The binder covered a largely helical patch of a DUF4142 domain-containing protein from Sphingomonas, where threonines, alanines and valines lay among a few charged side chains.

Target sequence: MKAFLLGATLLAAMTSTAAIADTPTPKEFVGKAGASDTFEIDSAKLMATSKNHAISAFATQMITDHAKSTRLVQSAARADHVRLSKPSLTVGQRTDLTALKAVPNGKTRDDLYVKQQKAAHDDALALMQDYAANGTARHLKMTAGKIAPVVQKHQAMLSTM

Starting minibinder, 88 residues: DDDLYDIFEEFFDLLESDGSDEDDLIKLLKKIEKKAKNPEAAIEFARDLAKIYFIFNDPDADPDFTPKQAERQAKRSFRRFIRKERRQ

The two are predicted to dock like this:
């Protein structure tokens, strides 16, 4: 019985492109967006001192843009009557930060940061585009639509790095 | 004095005991970075290994990342790490 349910679940997931995660609830979206911005700001604070000027300039812009994103999401959450709580970083976000802290300023740390940033911005874009299309909280949905192009701009910057 | 694989053994032991103390993890990661022929590959493997242990101990901590995916990532980064360490 359990093996049949597991097999059927995996097949349905694959045939339905189960890689499509369910759209988060408004509370889950606020949590994920807040965690994403916190990870980006904390990473960028480490990298703002990079000896590579392209990296430090990108990091400085990440601090500014993700602080603004956090304010927009918090304002929209209040307008939608969604309770705010302190964001909780994922295991991946925590271990990525720990890795950056352990590596000295230089090319290895810069390369790790760029890899992490490409992955994090892919995830952030998927989150924002999904919520803009499928979200149930009106102000958060509209805000996700405003943030998505900013994430795409960051991805374009990362592609030249 | 420890070679790179002795440092990784200490890292595994720390993760099994309690990986929540970031300062102890950072100390070992710094040793790995200094000893590895390719520091990026070594650090990425150590990070991917830590993900396995943290997700195994708290599967709800990262709902977008399953233990199976973490294992696959760690196997890939391990193979890359070993290949880079064999090279000059």
């Amino acid at each position: 019985m359990k093996a049949f349910l597991l097999g059927a679940t995996l097949l349905a997931a694959m045939t339905s492109t189960a890689a499509i995660a369910d759209t988060p609830t408004p509370k889950e979206f606020v949590g994920k967006a807040g965690a994403s911005d916190t990870f980006e700001i904390d990473s960028a604070k480490l990298m703002a001192t990079s000896k590579n000027h392209a990296i430090s300039a990108f990091a400085t812009q990440m601090i500014t843009d993700h602080a603004k994103s956090t304010r927009l999401v918090q304002s929209a959450a209040r307008a939608d009557h969604v309770r705010l709580s302190k964001p909780s970083l994922t295991v991946g976000q925590r271990t990525d930060l720990t890795a950056l802290k352990a590596v000295p300023n230089g090319k290895t740390r810069d390369d790790l940061y760029v890899k992490q940033q490409k992955a994090a911005h892919d995830d952030a874009l998927a989150l924002m585009q999904d919520y803009a299309a499928n979200g149930t909280a009106r102000h958060l949905k509209m805000t996700a639509g405003k943030i998505a192009p900013v994430v795409q701009k960051h991805q374009a910057m990362l592609s030249t790095m | 004095d420890d070679d790179l694989y002795d440092i990784f053994e200490e890292f595994f032991d720390l993760l099994e005991s309690d990986g929540s103390d970031e300062d102890d993890l950072i100390k070992l990661l710094k040793k790995i970075e200094k000893k590895a022929k390719n520091p990026e590959a070594a650090i990425e493997f150590a990070r991917d290994l830590a993900k396995i242990y943290f997700i195994f101990n708290d599967p709800d901590a990262d709902p977008d990342f399953t233990p199976k995916q973490a294992e696959r990532q760690a196997k890939r980064s391990f193979r890359r790490f070993i290949r880079k360490e064999r090279r000059q």

The complexes were modeled, and every binding outcome was a prediction drawn from them rather than a measurement. At the start, binder helix 2 lay along the target from Thr98 to Pro104, while helix 3 ran from target Val91 and Thr95 across to Leu112 and Lys115. All replacements were made in the binder.

Round 1. The predicted binding call for L25Y with D64K was a large loss. Binder Leu25, in helix 2, had grazed target Thr98, and loop residue Asp64 had formed a salt bridge with target Lys32. The variant could not be placed reliably. Either the added bulk or the charge reversal might have been responsible, and the starting design was kept.

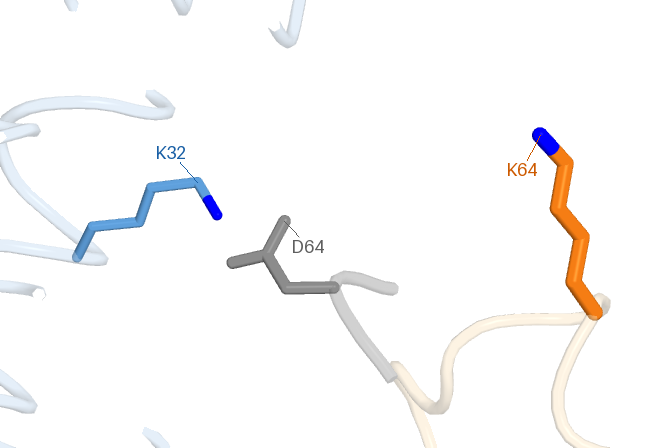
D64K near target Lys32, overlaid on the earlier pose, with the old side chain gray, the new one orange and the target's residues blue. Here and below, any dashes link polar atoms that lie close in one sampled model; the text goes by what most predictions agree on, which may be fewer bonds.

Round 2. In the K51R variant, predicted recognition of the target was far poorer. Binder Lys51, in helix 3, had rested against target Val91 and Thr95. Arginine preserved the positive charge with a broader, flatter tip, yet no dependable complex emerged. The contacts did not explain the loss, and the replacement was dropped.

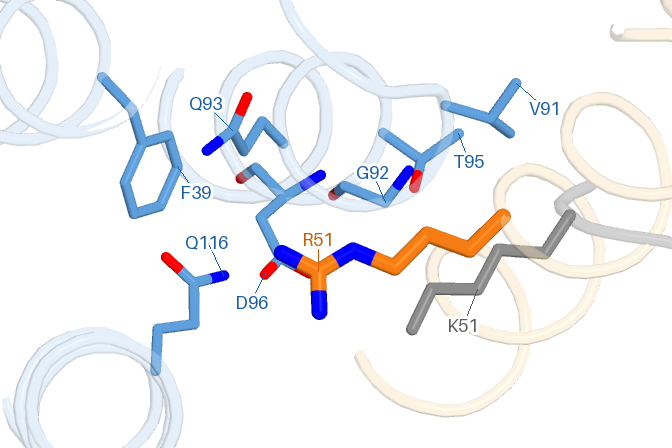
K51R overlaid on the earlier pose, with target residues including Val91, Thr95 and Asp96.

Round 3. D21S with R47I: modeled binding deteriorated sharply versus the best design so far. Binder loop position 21 made no lasting target contact in either form. In helix 3, Arg47 had leaned on target Thr95 and paired with Asp96; isoleucine met target Thr95 and Ala99 instead. The binder shifted, and its Lys51 took over the salt bridge, but packing was lost at target Val91, Thr98 and Leu112. That rearrangement may have been the cost. Neither replacement was kept.

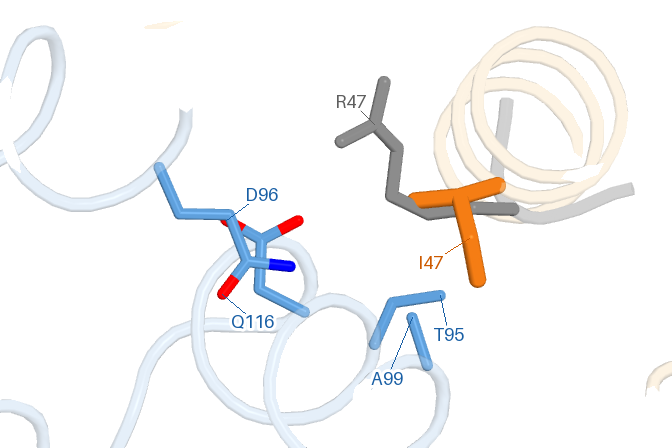
R47I with target Thr95, Asp96, Ala99 and Gln116.

Round 4. The computed binding call for E22Q was a large loss. Binder Glu22, in helix 2, had lain against target Thr98 and Lys101, with a hydrogen bond to the first and a salt bridge to the second. Glutamine, similar in size but neutral, left the binder without a credible placement. This suggested that the negative charge helped anchor helix 2, and Glu22 stayed.

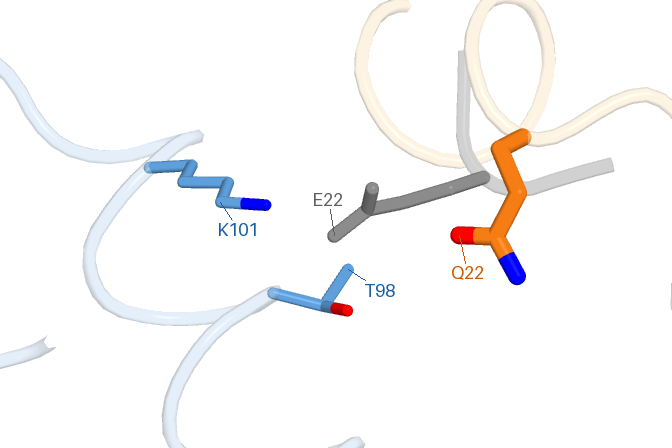
E22Q overlaid on the earlier pose, beside target Thr98 and Lys101.

Round 5. In the I32L variant, predicted recognition of the target was better. Neither side chain at this helix 2 position held a target contact, but the binder settled differently. Its Leu25, Ala50 and Phe54 gained packing against target Thr98, Thr95 and Arg94, respectively, while its Glu22, Ile26 and Leu29 gave up some. Leucine branches farther from the backbone than isoleucine and may have altered how the binder's helices fitted together. I32L was carried forward.

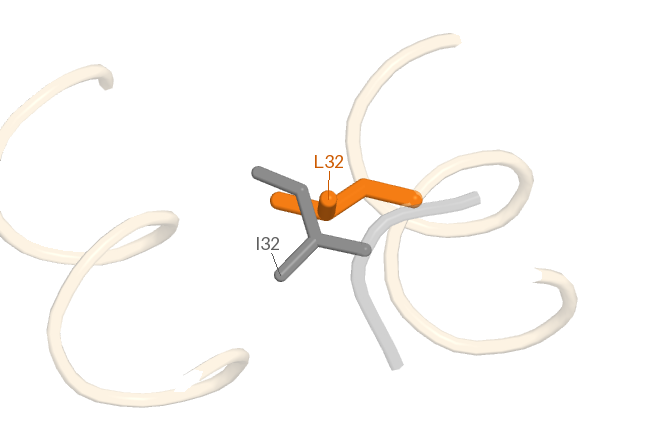
I32L, with no target residue near enough to be shown.

Round 6. P39Q with K51L: expected binding held steady versus the best design so far. Both helix 3 positions made only glancing contact before and after, 39 with target Thr108 and 51 with target Val91 and Thr95. In this pose a positive charge at binder position 51 appeared dispensable. The pair was not adopted.

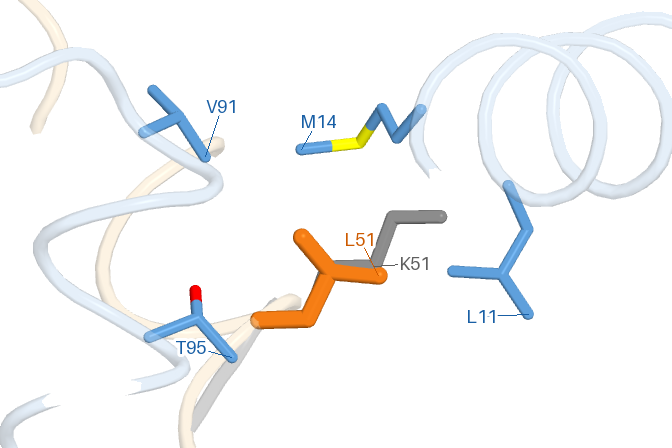
K51L with target Leu11, Met14, Val91 and Thr95, the old binder overlaid on the new pose.

Round 7. The predicted binding call for E22H, E33M, R47N and A50Y together was a large loss. The binder gave up the charges that had paired its Glu22 with target Lys101 and its Arg47 with target Asp96. A large ring also replaced binder Ala50, which had sat against target Thr95 and Thr98, whereas binder Glu33 had only skimmed target Ala102 and Val103. No reliable pose resulted. Losing Glu22 and crowding position 50 were plausible causes, though neither was isolated, and the set was discarded.

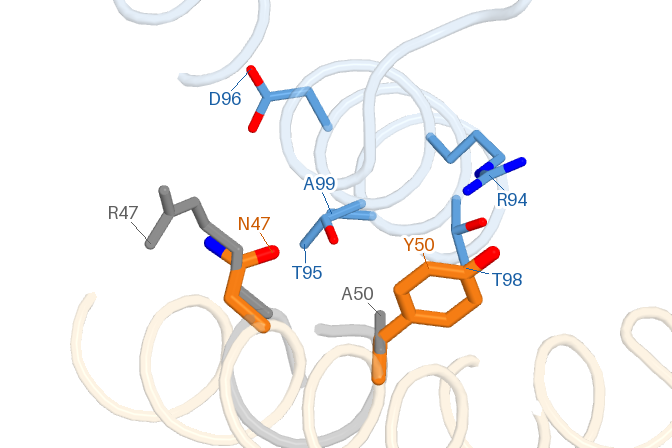
A50Y and R47N with target Arg94, Thr95, Asp96, Thr98 and Ala99.

Round 8. In the variant carrying L29V, E33D, I55M and D58E, modeled recognition was far poorer. In binder helix 2, the shorter Val29 met target Ala102 and Asp33 brushed target Pro104. Binder Met55 lost isoleucine's contact with target Val91, which loop residue Glu58 scarcely reached. Binder Ile43 and Phe54 also lost packing against target Val103 and Thr98, respectively. A looser helix 3 might have explained the result, and none of the four was retained.

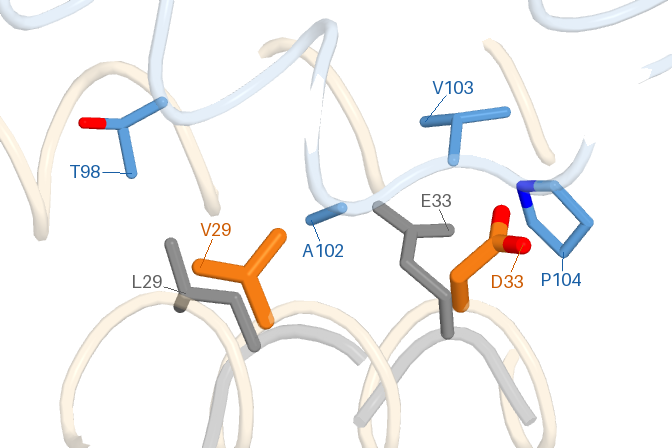
L29V and E33D with target Thr98, Ala102, Val103 and Pro104.

Round 9. L29E with A50L: predicted binding fell steeply versus the best design so far. Binder Leu29 had lightly touched target Thr98 and Ala102, which offered no countercharge for glutamate. At binder position 50, leucine needed more room against target Thr95 and Thr98 than alanine had. As with the set containing tyrosine there, the complex could not be modeled with confidence, consistent with crowding but not proof of it. Both were dropped.

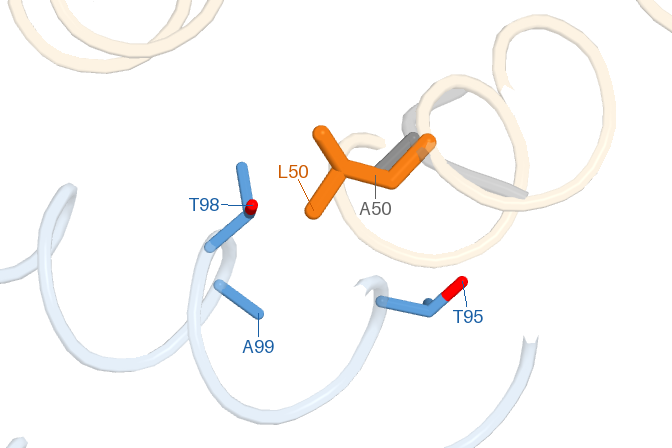
A50L overlaid on the earlier pose, with target Thr95, Thr98 and Ala99.

Round 10. The computed binding call for I43V with R47T was a gain. In binder helix 3, Val43 kept isoleucine's contact with target Leu112 but not with Val103. Binder Thr47 gave up the salt bridge to target Asp96 and only grazed Thr95 and Ala99. Meanwhile, binder Leu29 settled onto target Ala102, and binder Pro39 onto target Thr108. Smaller side chains may have let these neighbors seat better, and the Arg47 salt bridge was evidently not essential. Both replacements were carried forward.

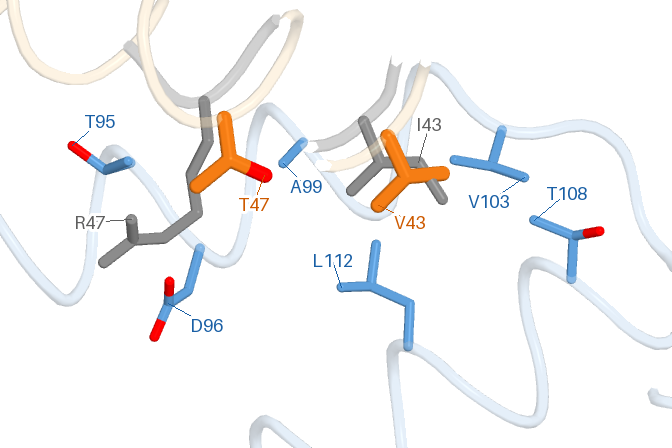
I43V and R47T with target Thr95, Asp96, Ala99, Val103, Thr108 and Leu112.

Round 11. In the variant with I26A and I55V, expected recognition of the target was much poorer. Binder Ile26, in helix 2, had lain against target Lys101, whereas alanine merely brushed target Thr98 and Ala102. Binder Glu22 lost both its hydrogen bond and its salt bridge, while position 55 kept its faint contact with target Val91. Ile26 may therefore have supported the charge pair by bracing the lysine's aliphatic stem. The variant was set aside.

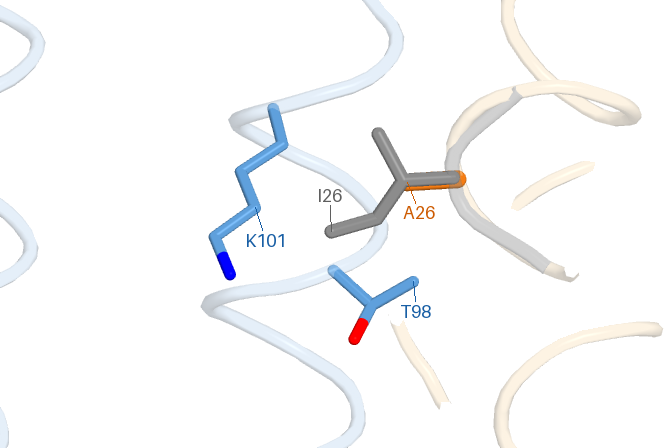
I26A with target Thr98 and Lys101, the old binder overlaid on the new pose.

Round 12. R87A: modeled binding stayed level with the best design so far. Neither arginine nor alanine at this binder helix 4 position engaged the target, which fitted the neutral result. Arg87 was retained.

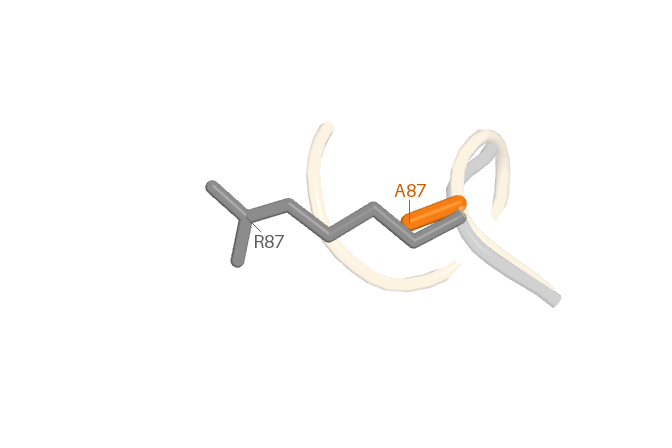
R87A, the old binder overlaid on the new pose, with no target residue close enough to appear.

Round 13. The predicted binding call for S17D, E33M, K51R and I55V together was a gain. Binder Glu33 had skimmed target Ala102, Val103 and Pro104; methionine packed against Val103, a flexible hydrophobic chain suiting that nonpolar spot. Binder loop position 17 still had no stable contact, Arg51 rested on target Thr95 as lysine had, and Val55 grazed target Val91. Met33 was the clearest contact change, but its contribution was not isolated. K51R, costly in round 2, was tolerated in this altered background. All four were carried forward.

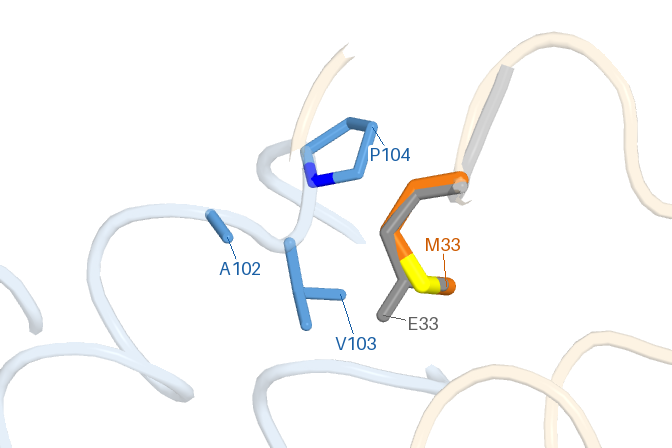
E33M with target Ala102, Val103 and Pro104, the old binder overlaid on the new pose.

Round 14. In the variant carrying F12L, L29Y, M33L and T47N, computed recognition was poorer. Binder Tyr29 spread beyond target Ala102 to Thr98 and Ala99, binder Leu33 kept target Val103, and binder Asn47 pressed on target Thr95. Position 12, in binder helix 1, stayed out of the interface. The pose moved, gaining contacts at target Val91 but pulling binder Pro39 off target Thr108 and binder Ala50 off target Thr95. The bulky tyrosine may have tilted the binder into a less favorable seat despite the added contacts. The set was rejected.

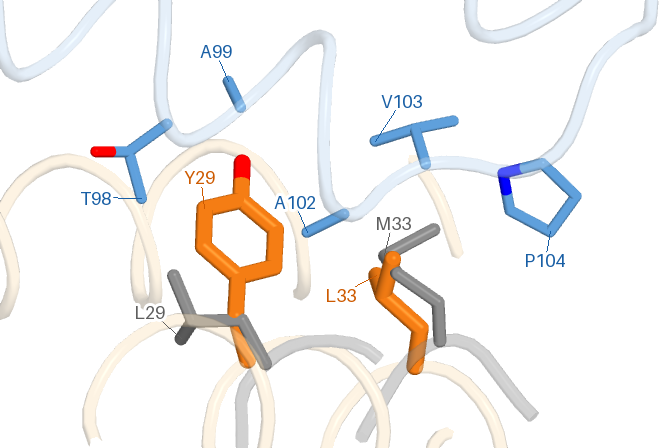
L29Y and M33L with target Thr98, Ala99, Ala102, Val103 and Pro104.

Round 15. P67L with E71R: predicted binding held steady versus the best design so far. The pose shifted, but neither position in binder helix 4 made a persistent target contact before or after, even with the charge reversed at 71. Neither replacement was kept.

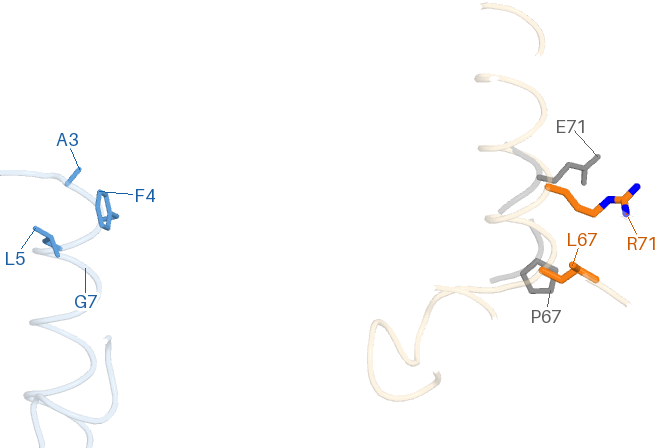
E71R and P67L with target Ala3, Phe4, Leu5 and Gly7.

Round 16. The modeled binding call for F12M, P39L, D64E and E71K was essentially no change. Binder Leu39 lay against target Thr108 as proline had, and binder Met33 extended its contact to target Pro104. The other three positions stayed off the target. Binder position 39 thus seemed tolerant, having also accepted glutamine. The set was not adopted.

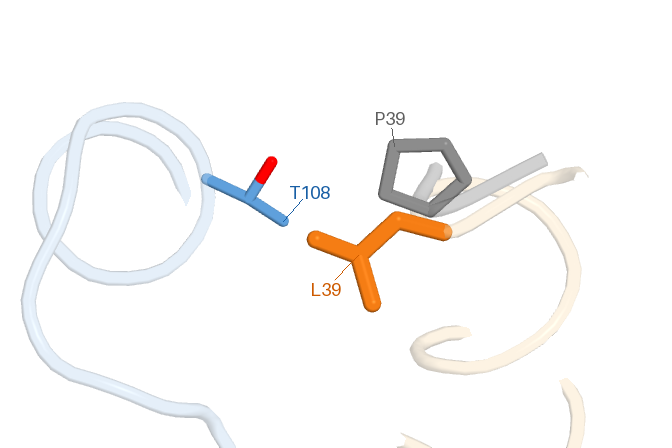
P39L beside target Thr108.

Round 17. In the variant with E9Q and K30G, predicted recognition was intact. Binder Lys30, in helix 2, had rested on target Ala102, which glycine hardly reached, and position 9 in helix 1 remained outside the interface. The lysine's contact apparently added little. The best design so far was unchanged.

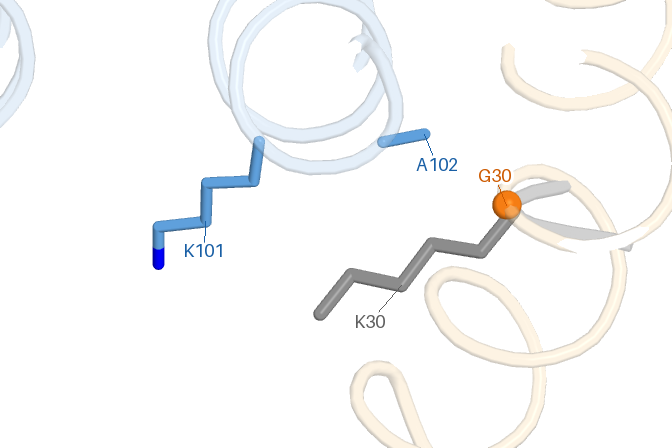
K30G with target Lys101 and Ala102.

Round 18. F8I, E9L, D58Q and D64Q: expected binding roughly matched the best design so far. In the binder's loop, the longer, neutral Gln58 packed against target Val91, which aspartate had only brushed, with no evident net benefit. Binder helix 1 positions 8 and 9 and loop position 64 made no lasting contact. None was carried forward.

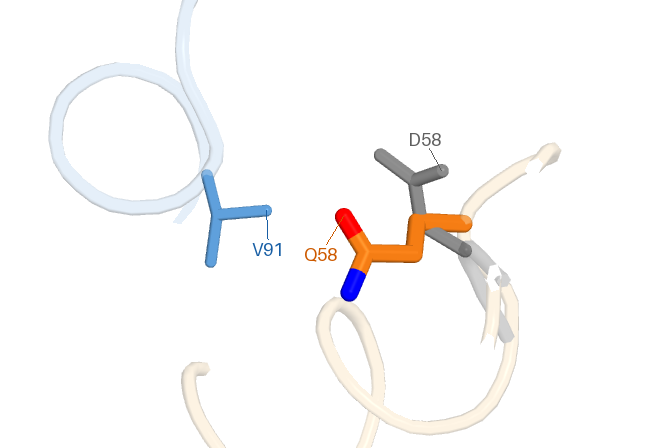
D58Q beside target Val91.

The best design overall came from round 13 and carried S17D, I32L, E33M, I43V, R47T, K51R and I55V. It was predicted to bind far better than the start, with a confidently modeled interface.

Final sequence: DDDLYDIFEEFFDLLEDDGSDEDDLIKLLKKLMKKAKNPEAAVEFATDLARIYFVFNDPDADPDFTPKQAERQAKRSFRRFIRKERRQ

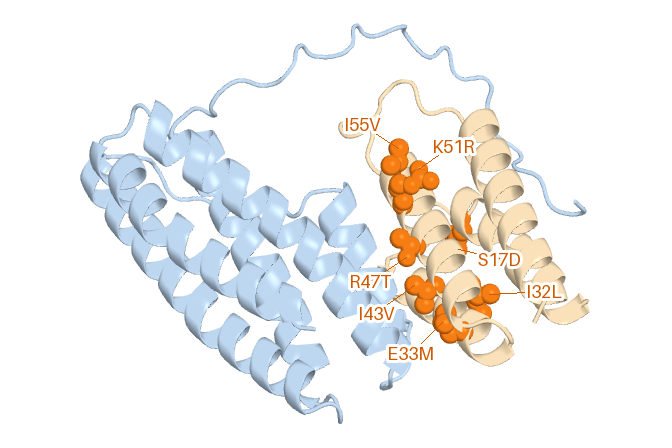
The final complex, with the target pale blue, the binder pale orange and side chains that differ from the start as orange spheres.

The predictions favored a binder that laid helices 2 and 3 against the target's small side chains, secured by a charge pair. On helix 2, that meant an acidic Glu22 reaching target Thr98 and Lys101, a substantial hydrophobic Ile26 beside that lysine, leucines at 25 and 29 against target Thr98 and Ala102, and a nonpolar Met33 on target Val103. Binder Leu32 helped without a direct contact. On helix 3, they favored compact residues at 43, 47 and 50, with Val43 on target Leu112 and Ala50 on target Thr95 and Thr98. The ring of binder Phe54, never replaced, covered target Arg94, Thr95 and Thr98. Binder positions 30 and 39 appeared permissive, while the choice at 51 depended on the surrounding sequence.

The predictions disfavored neutralizing binder Glu22. On the less direct evidence of combined replacements, they also argued against trimming Ile26, enlarging Ala50, or exchanging Leu29 for a shorter, charged or aromatic side chain.